# Mutating a minibinder against adenylate kinase

The target is adenylate kinase from Hyphomicrobiales.

Target sequence: MTSRLILMGAPGAGKGTQAKMLAARFGLRHLSTGDMLRKLGATDTDLGREVSALINAGGFVDDALGTKIVRETLVSDGESGFLLDGYPRNVAQAHLCIDLLDEMGLPADYVIQIDVDERAILARIEARAEHARSLGMEPRADDNADVVGRRLQIWRETTLPALAVFEPRGIVRRVDGNAPAEVVQDRILRAIA

Starting binder sequence: MKKLEIELKEVEEDAAVREINGYKVEVIFNYSKKPDTNPTIVDEGDGSKEFDSWREALEYLRQ

Backbone model:
Amino acid sequence: MTSRLILMGAPGAGKGTQAKMLAARFGLRHLSTGDMLRKLGATDTDLGREVSALINAGGFVDDALGTKIVRETLVSDGESGFLLDGYPRNVAQAHLCIDLLDEMGLPADYVIQIDVDERAILARIEARAEHARSLGMEPRADDNADVVGRRLQIWRETTLPALAVFEPRGIVRRVDGNAPAEVVQDRILRAIA
Amino acid sequence: MKKLEIELKEVEEDAAVREINGYKVEVIFNYSKKPDTNPTIVDEGDGSKEFDSWREALEYLRQ
């Protein structure tokens, strides 16, 4: 029975789409880092004020704060299963994540890594931006290849190594994400069956 | 020096997107670095400028 998932994948891997589909299928709370930050920052608590101040100051979520946010979210919502999306983000956070979930008696069933062709993502973005410019148009806001390239680089150097922290527990499942969303979901379902 | 009108547009797990005086500014979280070392990219429409930190990007935009 699958009730506790961690979903990992590079920017542009379709992770958010898969997270929503899996959470709906298994009746899990979808705990996205962006949503958690926004919701918590709106609360009248010491933690909420800390998060709000961070966001207003240009945003840096350190390991302790990230773990504290996840803990507070899990405690407040009771016994439902969950899907973590966007946490852990580095090796230190992965260790903290394992410690937190073990302490709570809620160890993850699987860590799912969605693999994608990063060069193809960048090439598509560059081609789309160049096509818009050739027509005298502004590129789309999300077609900045410098931004996406930088996000992919940092993810590869910082977040991807966190996957290795979970390997000794035998719960890592890697899935080829270079396919339509429904096919990728089918691959995930087979990997965690 | 210019007054900066800053609007937070989006917060994701690996970045925050702001609009500052009409420019799109994206702070990319580097999760392994000291505070104020997040790469910050200012999209000026005809190109992008990257800064080593949010503070440096703001200093540029204030000029």

All structures and binding effects here are computational predictions, not experimental measurements.

## 1. K34E

Problem: The binder's K34 lies in a loop and has no lasting contact with the target. What does reversing its charge with K34E do?

Solution: Predicted binding is stronger, and the mutant becomes the best design so far. E34 makes no lasting contact either, although the binder's F29 shifts from target G59 to F60. The contacts offer no clear explanation for the gain.

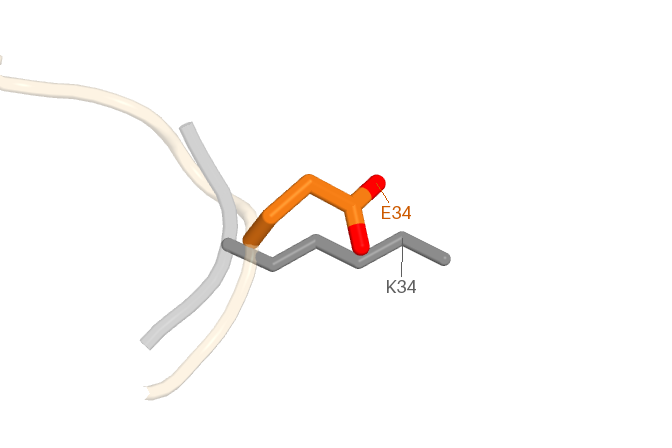
Close-up of K34E, with the old side chain gray and the new one orange; target residues, blue in these close-ups, are too distant to appear here. Dashes in these pictures mark polar contacts in a single prediction; a bond that most other predictions lack is treated as absent in the text.

## 2. E13I

Problem: Binder loop residue E13 forms a salt bridge with target K15, rests against G86 and lies near the like-charged D85. How does the hydrophobic mutation E13I fare?

Solution: It is predicted to impair binding severely and is discarded. No reliable complex emerges. Isoleucine cannot pair with K15, which probably costs more than escaping D85 saves.

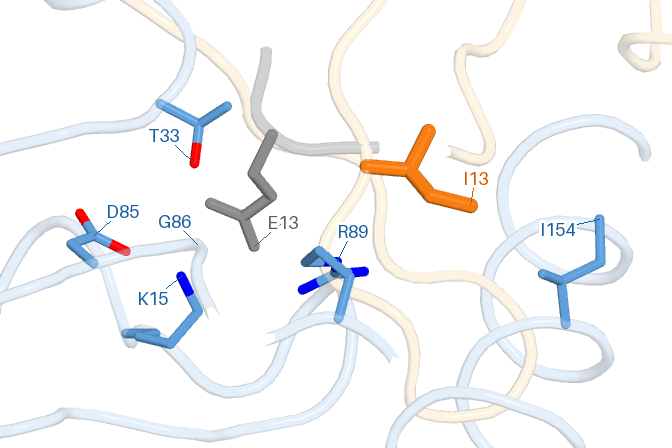
E13I laid onto the earlier design's pose, with target K15, D85, G86 and R89.

## 3. V11T

Problem: In the binder's first strand, V11 touches target I55 and hydrogen-bonds through its backbone to R38. Can threonine, similar in shape, stand in for it?

Solution: Predicted binding is far weaker, so valine stays. The mutant cannot be placed on the target with confidence. Swapping a methyl group for a hydroxyl may put polarity where I55 favors a hydrophobic partner.

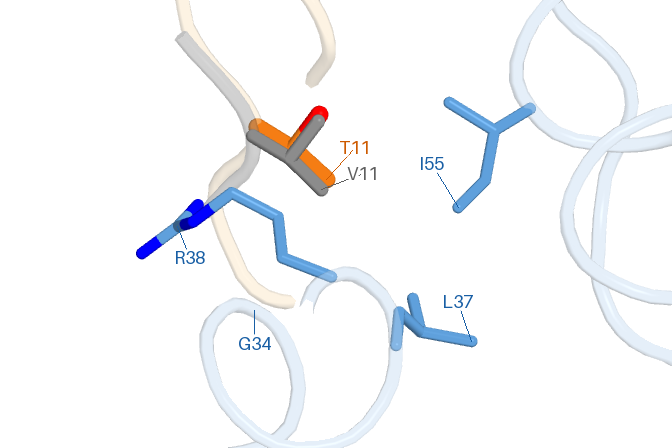
V11T beside target L37, R38 and I55.

## 4. E13N

Problem: E13N puts a polar, neutral side chain where the binder's glutamate meets target K15 and G86, close to D85. What happens?

Solution: Predicted binding is greatly reduced, and E13 is retained. Again the pose is uncertain. Since isoleucine and asparagine fare alike, the position seems to need glutamate's charge, and perhaps its reach, to engage K15.

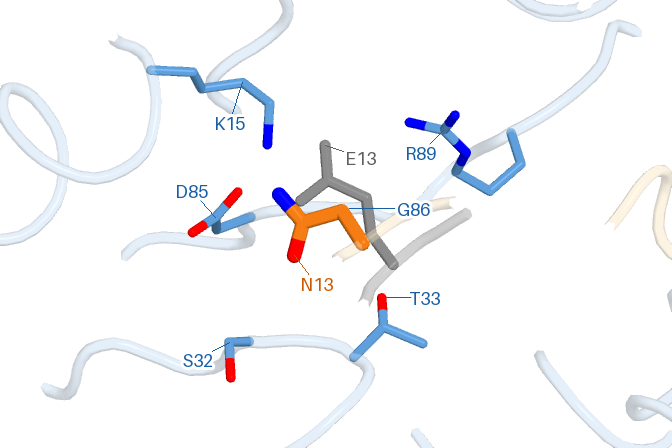
E13N overlaid on the earlier design's pose, near target K15, D85, G86 and R89.

## 5. E26L

Problem: E26, in the binder's third strand, lies against the hydrophobic V147 of a target helix. What is the effect of E26L?

Solution: The mutation is computed to be highly unfavorable and is dropped. With no trustworthy pose, there are no new contacts to explain why. Leucine's branched bulk may fit poorly here, despite the hydrophobic neighbor.

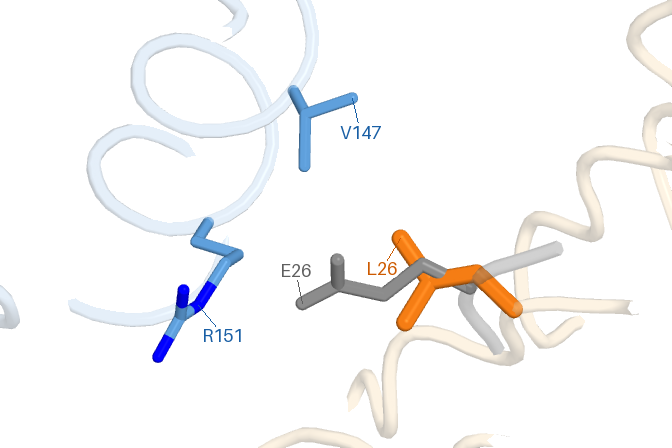
E26L next to target V147 and R151.

## 6. E50V

Problem: From the binder's fifth strand, E50 leans on target R150 and forms a salt bridge with it. How does valine, a good strand former, compare?

Solution: E50V is predicted to weaken binding sharply and is not kept. The complex has no dependable arrangement. Short and uncharged, valine presumably leaves R150 without the partner that glutamate provides.

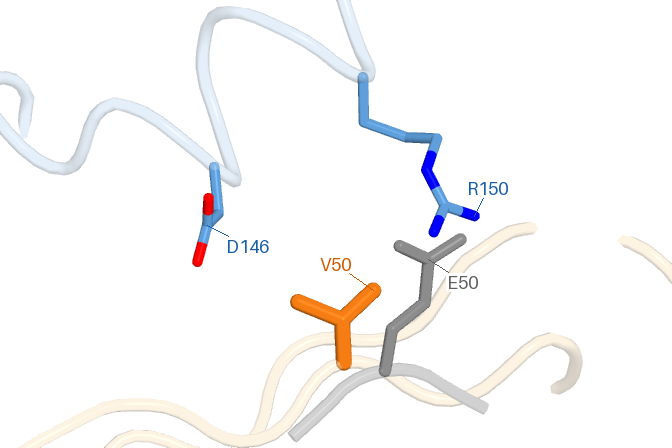
E50V with target D146 and R150.

## 7. E26S

Problem: E26S replaces the binder glutamate touching target V147 with a small polar residue. How does the mutant fare?

Solution: Predicted binding is improved, making this the best design so far. S26 still touches V147. Elsewhere, binder E13 gains contact with target R89, while binder K24 and S48 hydrogen-bond to the target's P139 backbone and D146, respectively. Taken with E26L, this suggests that a small side chain lets the surfaces settle together.

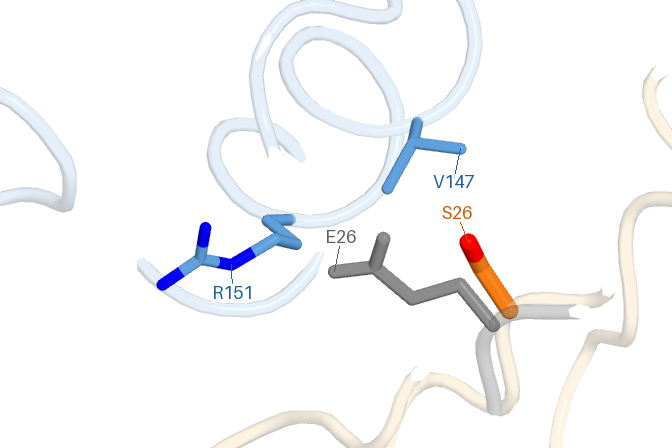
E26S next to target V147 and R151.

## 8. L8F

Problem: In the best design so far, first-strand residue L8 has no persistent target contact. What does the larger ring of L8F do?

Solution: Predicted binding is essentially unchanged, and leucine remains. F8 reaches target I55, but the binder loses a salt bridge from E13 to target R89 and the bond from K24 to the target's P139 backbone. Gain and losses may cancel.

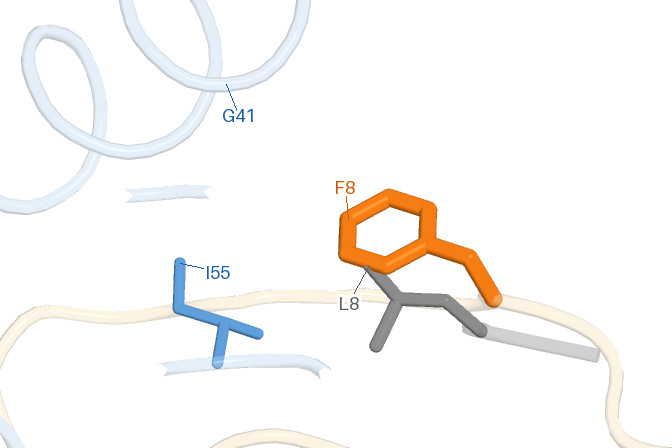
L8F near target G41 and I55.

## 9. E10I

Problem: The binder's E10, also in the first strand, sits near target D142, another negative charge. What follows from E10I?

Solution: Predicted binding is weaker, so the mutation is set aside. I10 contacts target R38 and I55 and makes a backbone hydrogen bond to R38, while binder V11 loses its own bond to R38 and its contact with L37. Isoleucine seems to displace V11, a cost that new binder contacts with target G58 and F60 apparently do not repay.

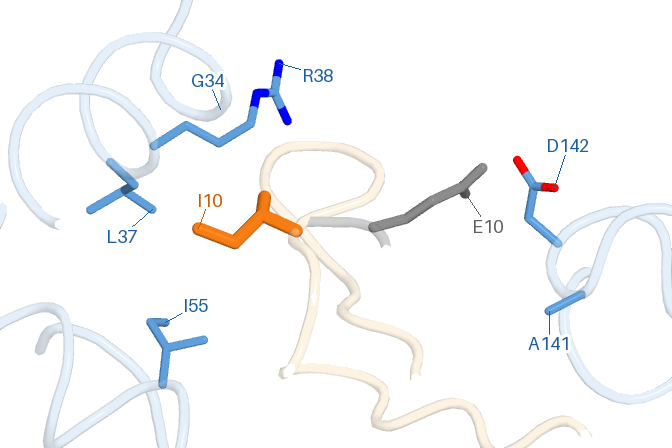
E10I among target L37, R38, I55, A141 and D142.

## 10. E10R

Problem: E10R turns the binder's negative charge near target D142 into a positive one. What is the result?

Solution: It is predicted to strengthen binding and joins the best design so far. R10 only grazes target A141, and binder E12 loses its salt bridge with target R151. No bridge to D142 appears, so the benefit may come from relieving repulsion without displacing V11 as isoleucine does.

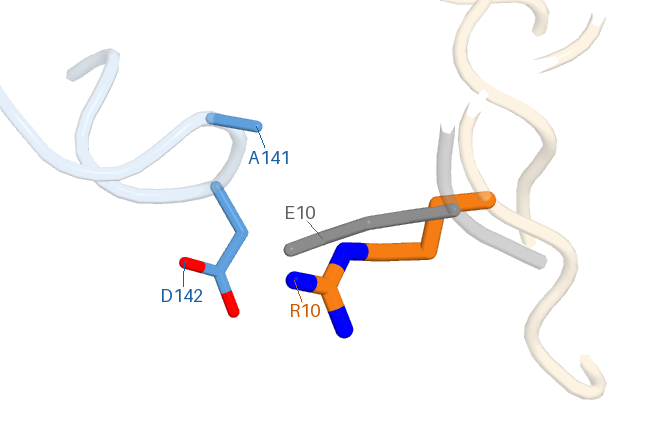
E10R with target A141 and D142.

## 11. R18W

Problem: R18, in the binder's second strand, hydrogen-bonds to the backbone of target I55. How does the bulky aromatic mutation R18W perform?

Solution: Predicted binding is reduced, and the mutant is not carried forward. The binder adopts a different pose, with W18 against target V147. Tryptophan may be too large for the original spot beside I55.

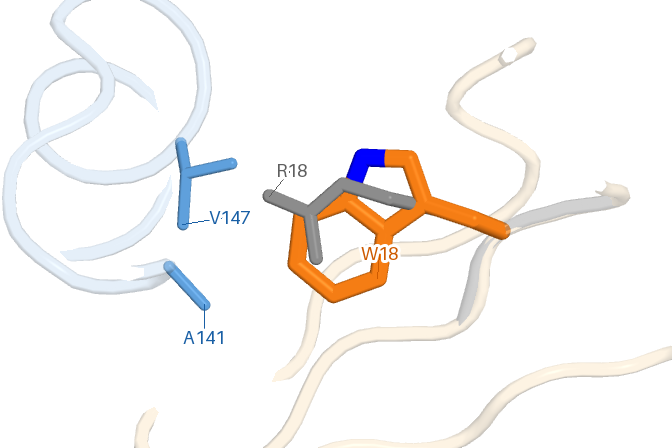
R18W, with the old binder laid onto the new pose, near target A141 and V147.

## 12. L8I, R18F and F29W

Problem: In the best design so far, binder L8 touches target I55, R18 bonds to the I55 backbone, and loop residue F29 rests on target F60. What do L8I, R18F and F29W do together?

Solution: The combination is computed to be favorable, and all three are carried forward. I8 stays on target I55, and F18 lies against I55 and N56. W29 spans L37, I55 and F60 and hydrogen-bonds to the G59 backbone, as its ring NH permits. Broader hydrophobic coverage plausibly outweighs the hydrogen bonds lost by binder R18, Y31 and S48, but no single mutation can take the credit.

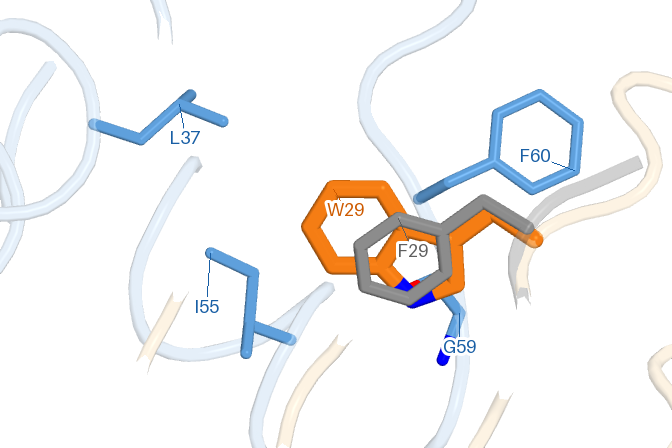
F29W with target L37, I55, G59 and F60.

## 13. Y31D

Problem: The binder's loop residue Y31 nestles against target F60, R89 and T158. What happens when Y31D trades the ring for a short acid?

Solution: Predicted binding is about the same, and tyrosine stays. D31 hydrogen-bonds to target N90 and still touches T158, but sits near the negative D63. Binder E13 and A15 gain contacts while F18, I28 and W29 lose some, so the changes probably balance.

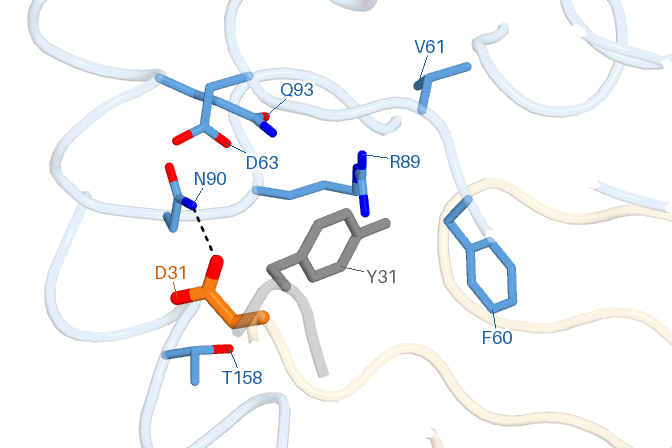
Y31D among target F60, D63, R89, N90 and T158.

## 14. I28V

Problem: I28, in the binder's third strand, fits against target helix residues V147, R150, R151 and I154. Does shortening it with I28V matter?

Solution: The mutation is computed to be roughly neutral and is not adopted. V28 loses V147 but keeps the other partners, and binder D14 gains contact with target R151. Valine apparently preserves enough hydrophobic surface.

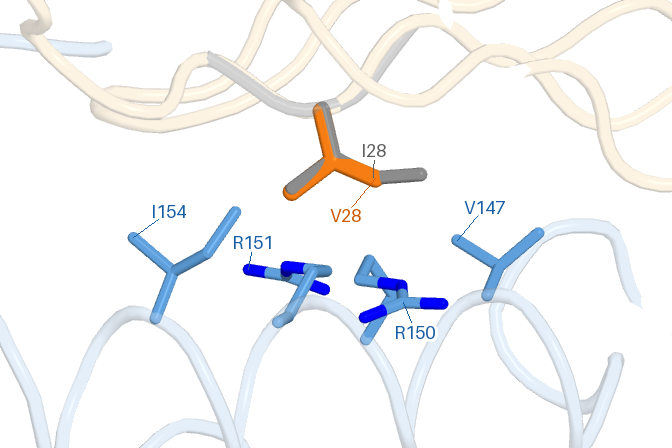
I28V against target V147, R150, R151 and I154.

## 15. I28Q

Problem: I28Q places an amide at that same binder position, facing target V147, R150, R151 and I154. How does it compare with isoleucine?

Solution: Predicted binding is much weaker, so I28 stays. No convincing pose is found. Given that valine is tolerated, the likely cost is burying a polar group against V147, I154 and the arginines' hydrocarbon stems.

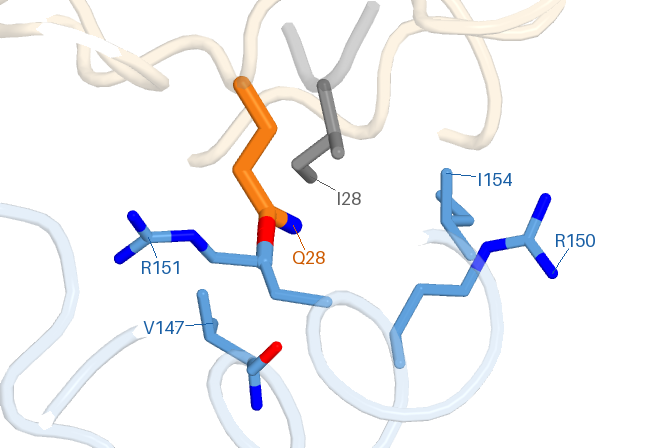
I28Q against target V147, R150, R151 and I154.

## 16. F18L

Problem: The binder's F18 covers target I55 and N56. What does the smaller, nonaromatic F18L do?

Solution: It is predicted to impair binding, and phenylalanine is kept. L18 has no lasting target contact, although binder E13 gains contact with target R89 and Y31 bonds to target N90. Leucine seems too small here, whereas tryptophan, tested in an earlier design, may be too large.

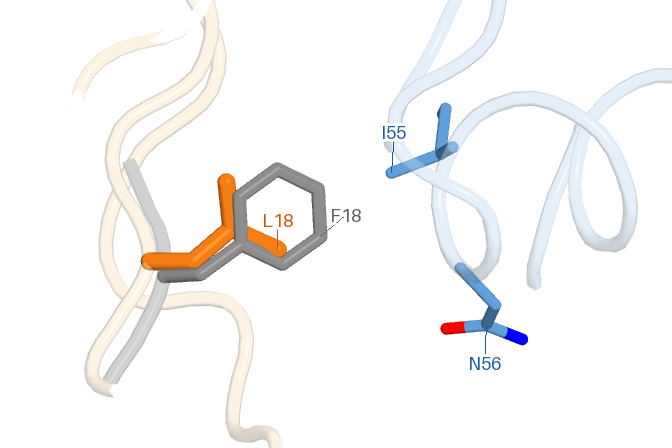
F18L beside target I55 and N56.

## 17. S48L

Problem: S48, in the binder's fifth strand, hydrogen-bonds to target N144 and touches D146. What is the effect of S48L?

Solution: Predicted binding is weaker, and serine remains. L48 touches D146 but lacks a hydroxyl for N144. Binder D43 also loses its bond to N144, and I41 loses contact with D146. Binder R10 and E12 come nearer target D142, but the disrupted polar network probably matters more.

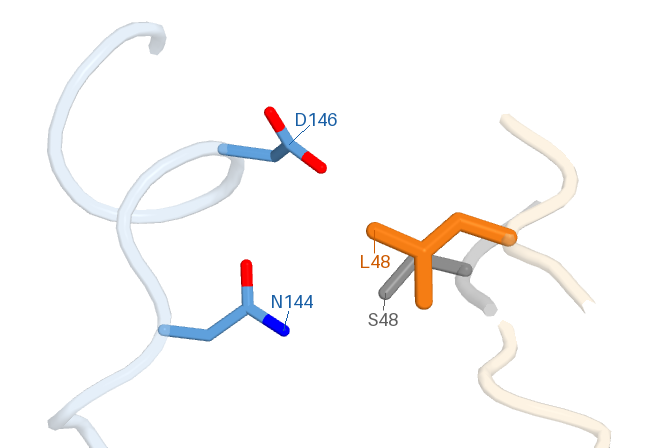
S48L with target N144 and D146.

## The final design

The best design overall is mutant 12, carrying L8I, E10R, R18F, E26S, F29W and K34E. Its predicted binding is far stronger than the starting binder's, and its interface is modelled with confidence.

Final sequence: MKKLEIEIKRVEEDAAVFEINGYKVSVIWNYSKEPDTNPTIVDEGDGSKEFDSWREALEYLRQ

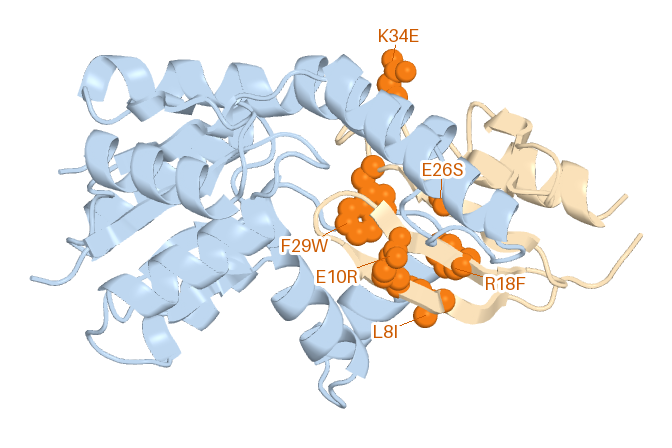
The final complex, with the target pale blue, the binder pale orange and the side chains that differ from the start as orange spheres.

## What this target wants from a binder

The predictions favor hydrophobic cover on two target patches. Around L37, I55 and F60, the binder offers V11 and F18, along with I8 and W29, whose separate contributions are unresolved. Against the helix bearing V147 and I154, binder position 28 needs a compact hydrophobic residue, isoleucine or valine, while position 26 does best with a small serine.

They also favor specific polar partners: binder E13 for target K15, E50 for R150, and S48 with D43 for N144. Arginine is the preferred residue tested at binder position 10, near target D142, and glutamate is preferred to lysine at 34 for unclear reasons. Binder positions 8 and 31 tolerate some variation.

The predictions argue against neutralizing binder E13 or E50, putting polar side chains at 11 or 28, and using tryptophan or leucine at 18. Added hydrophobicity is no general remedy: isoleucine at 10 and leucine at 26 or 48 all reduce predicted binding.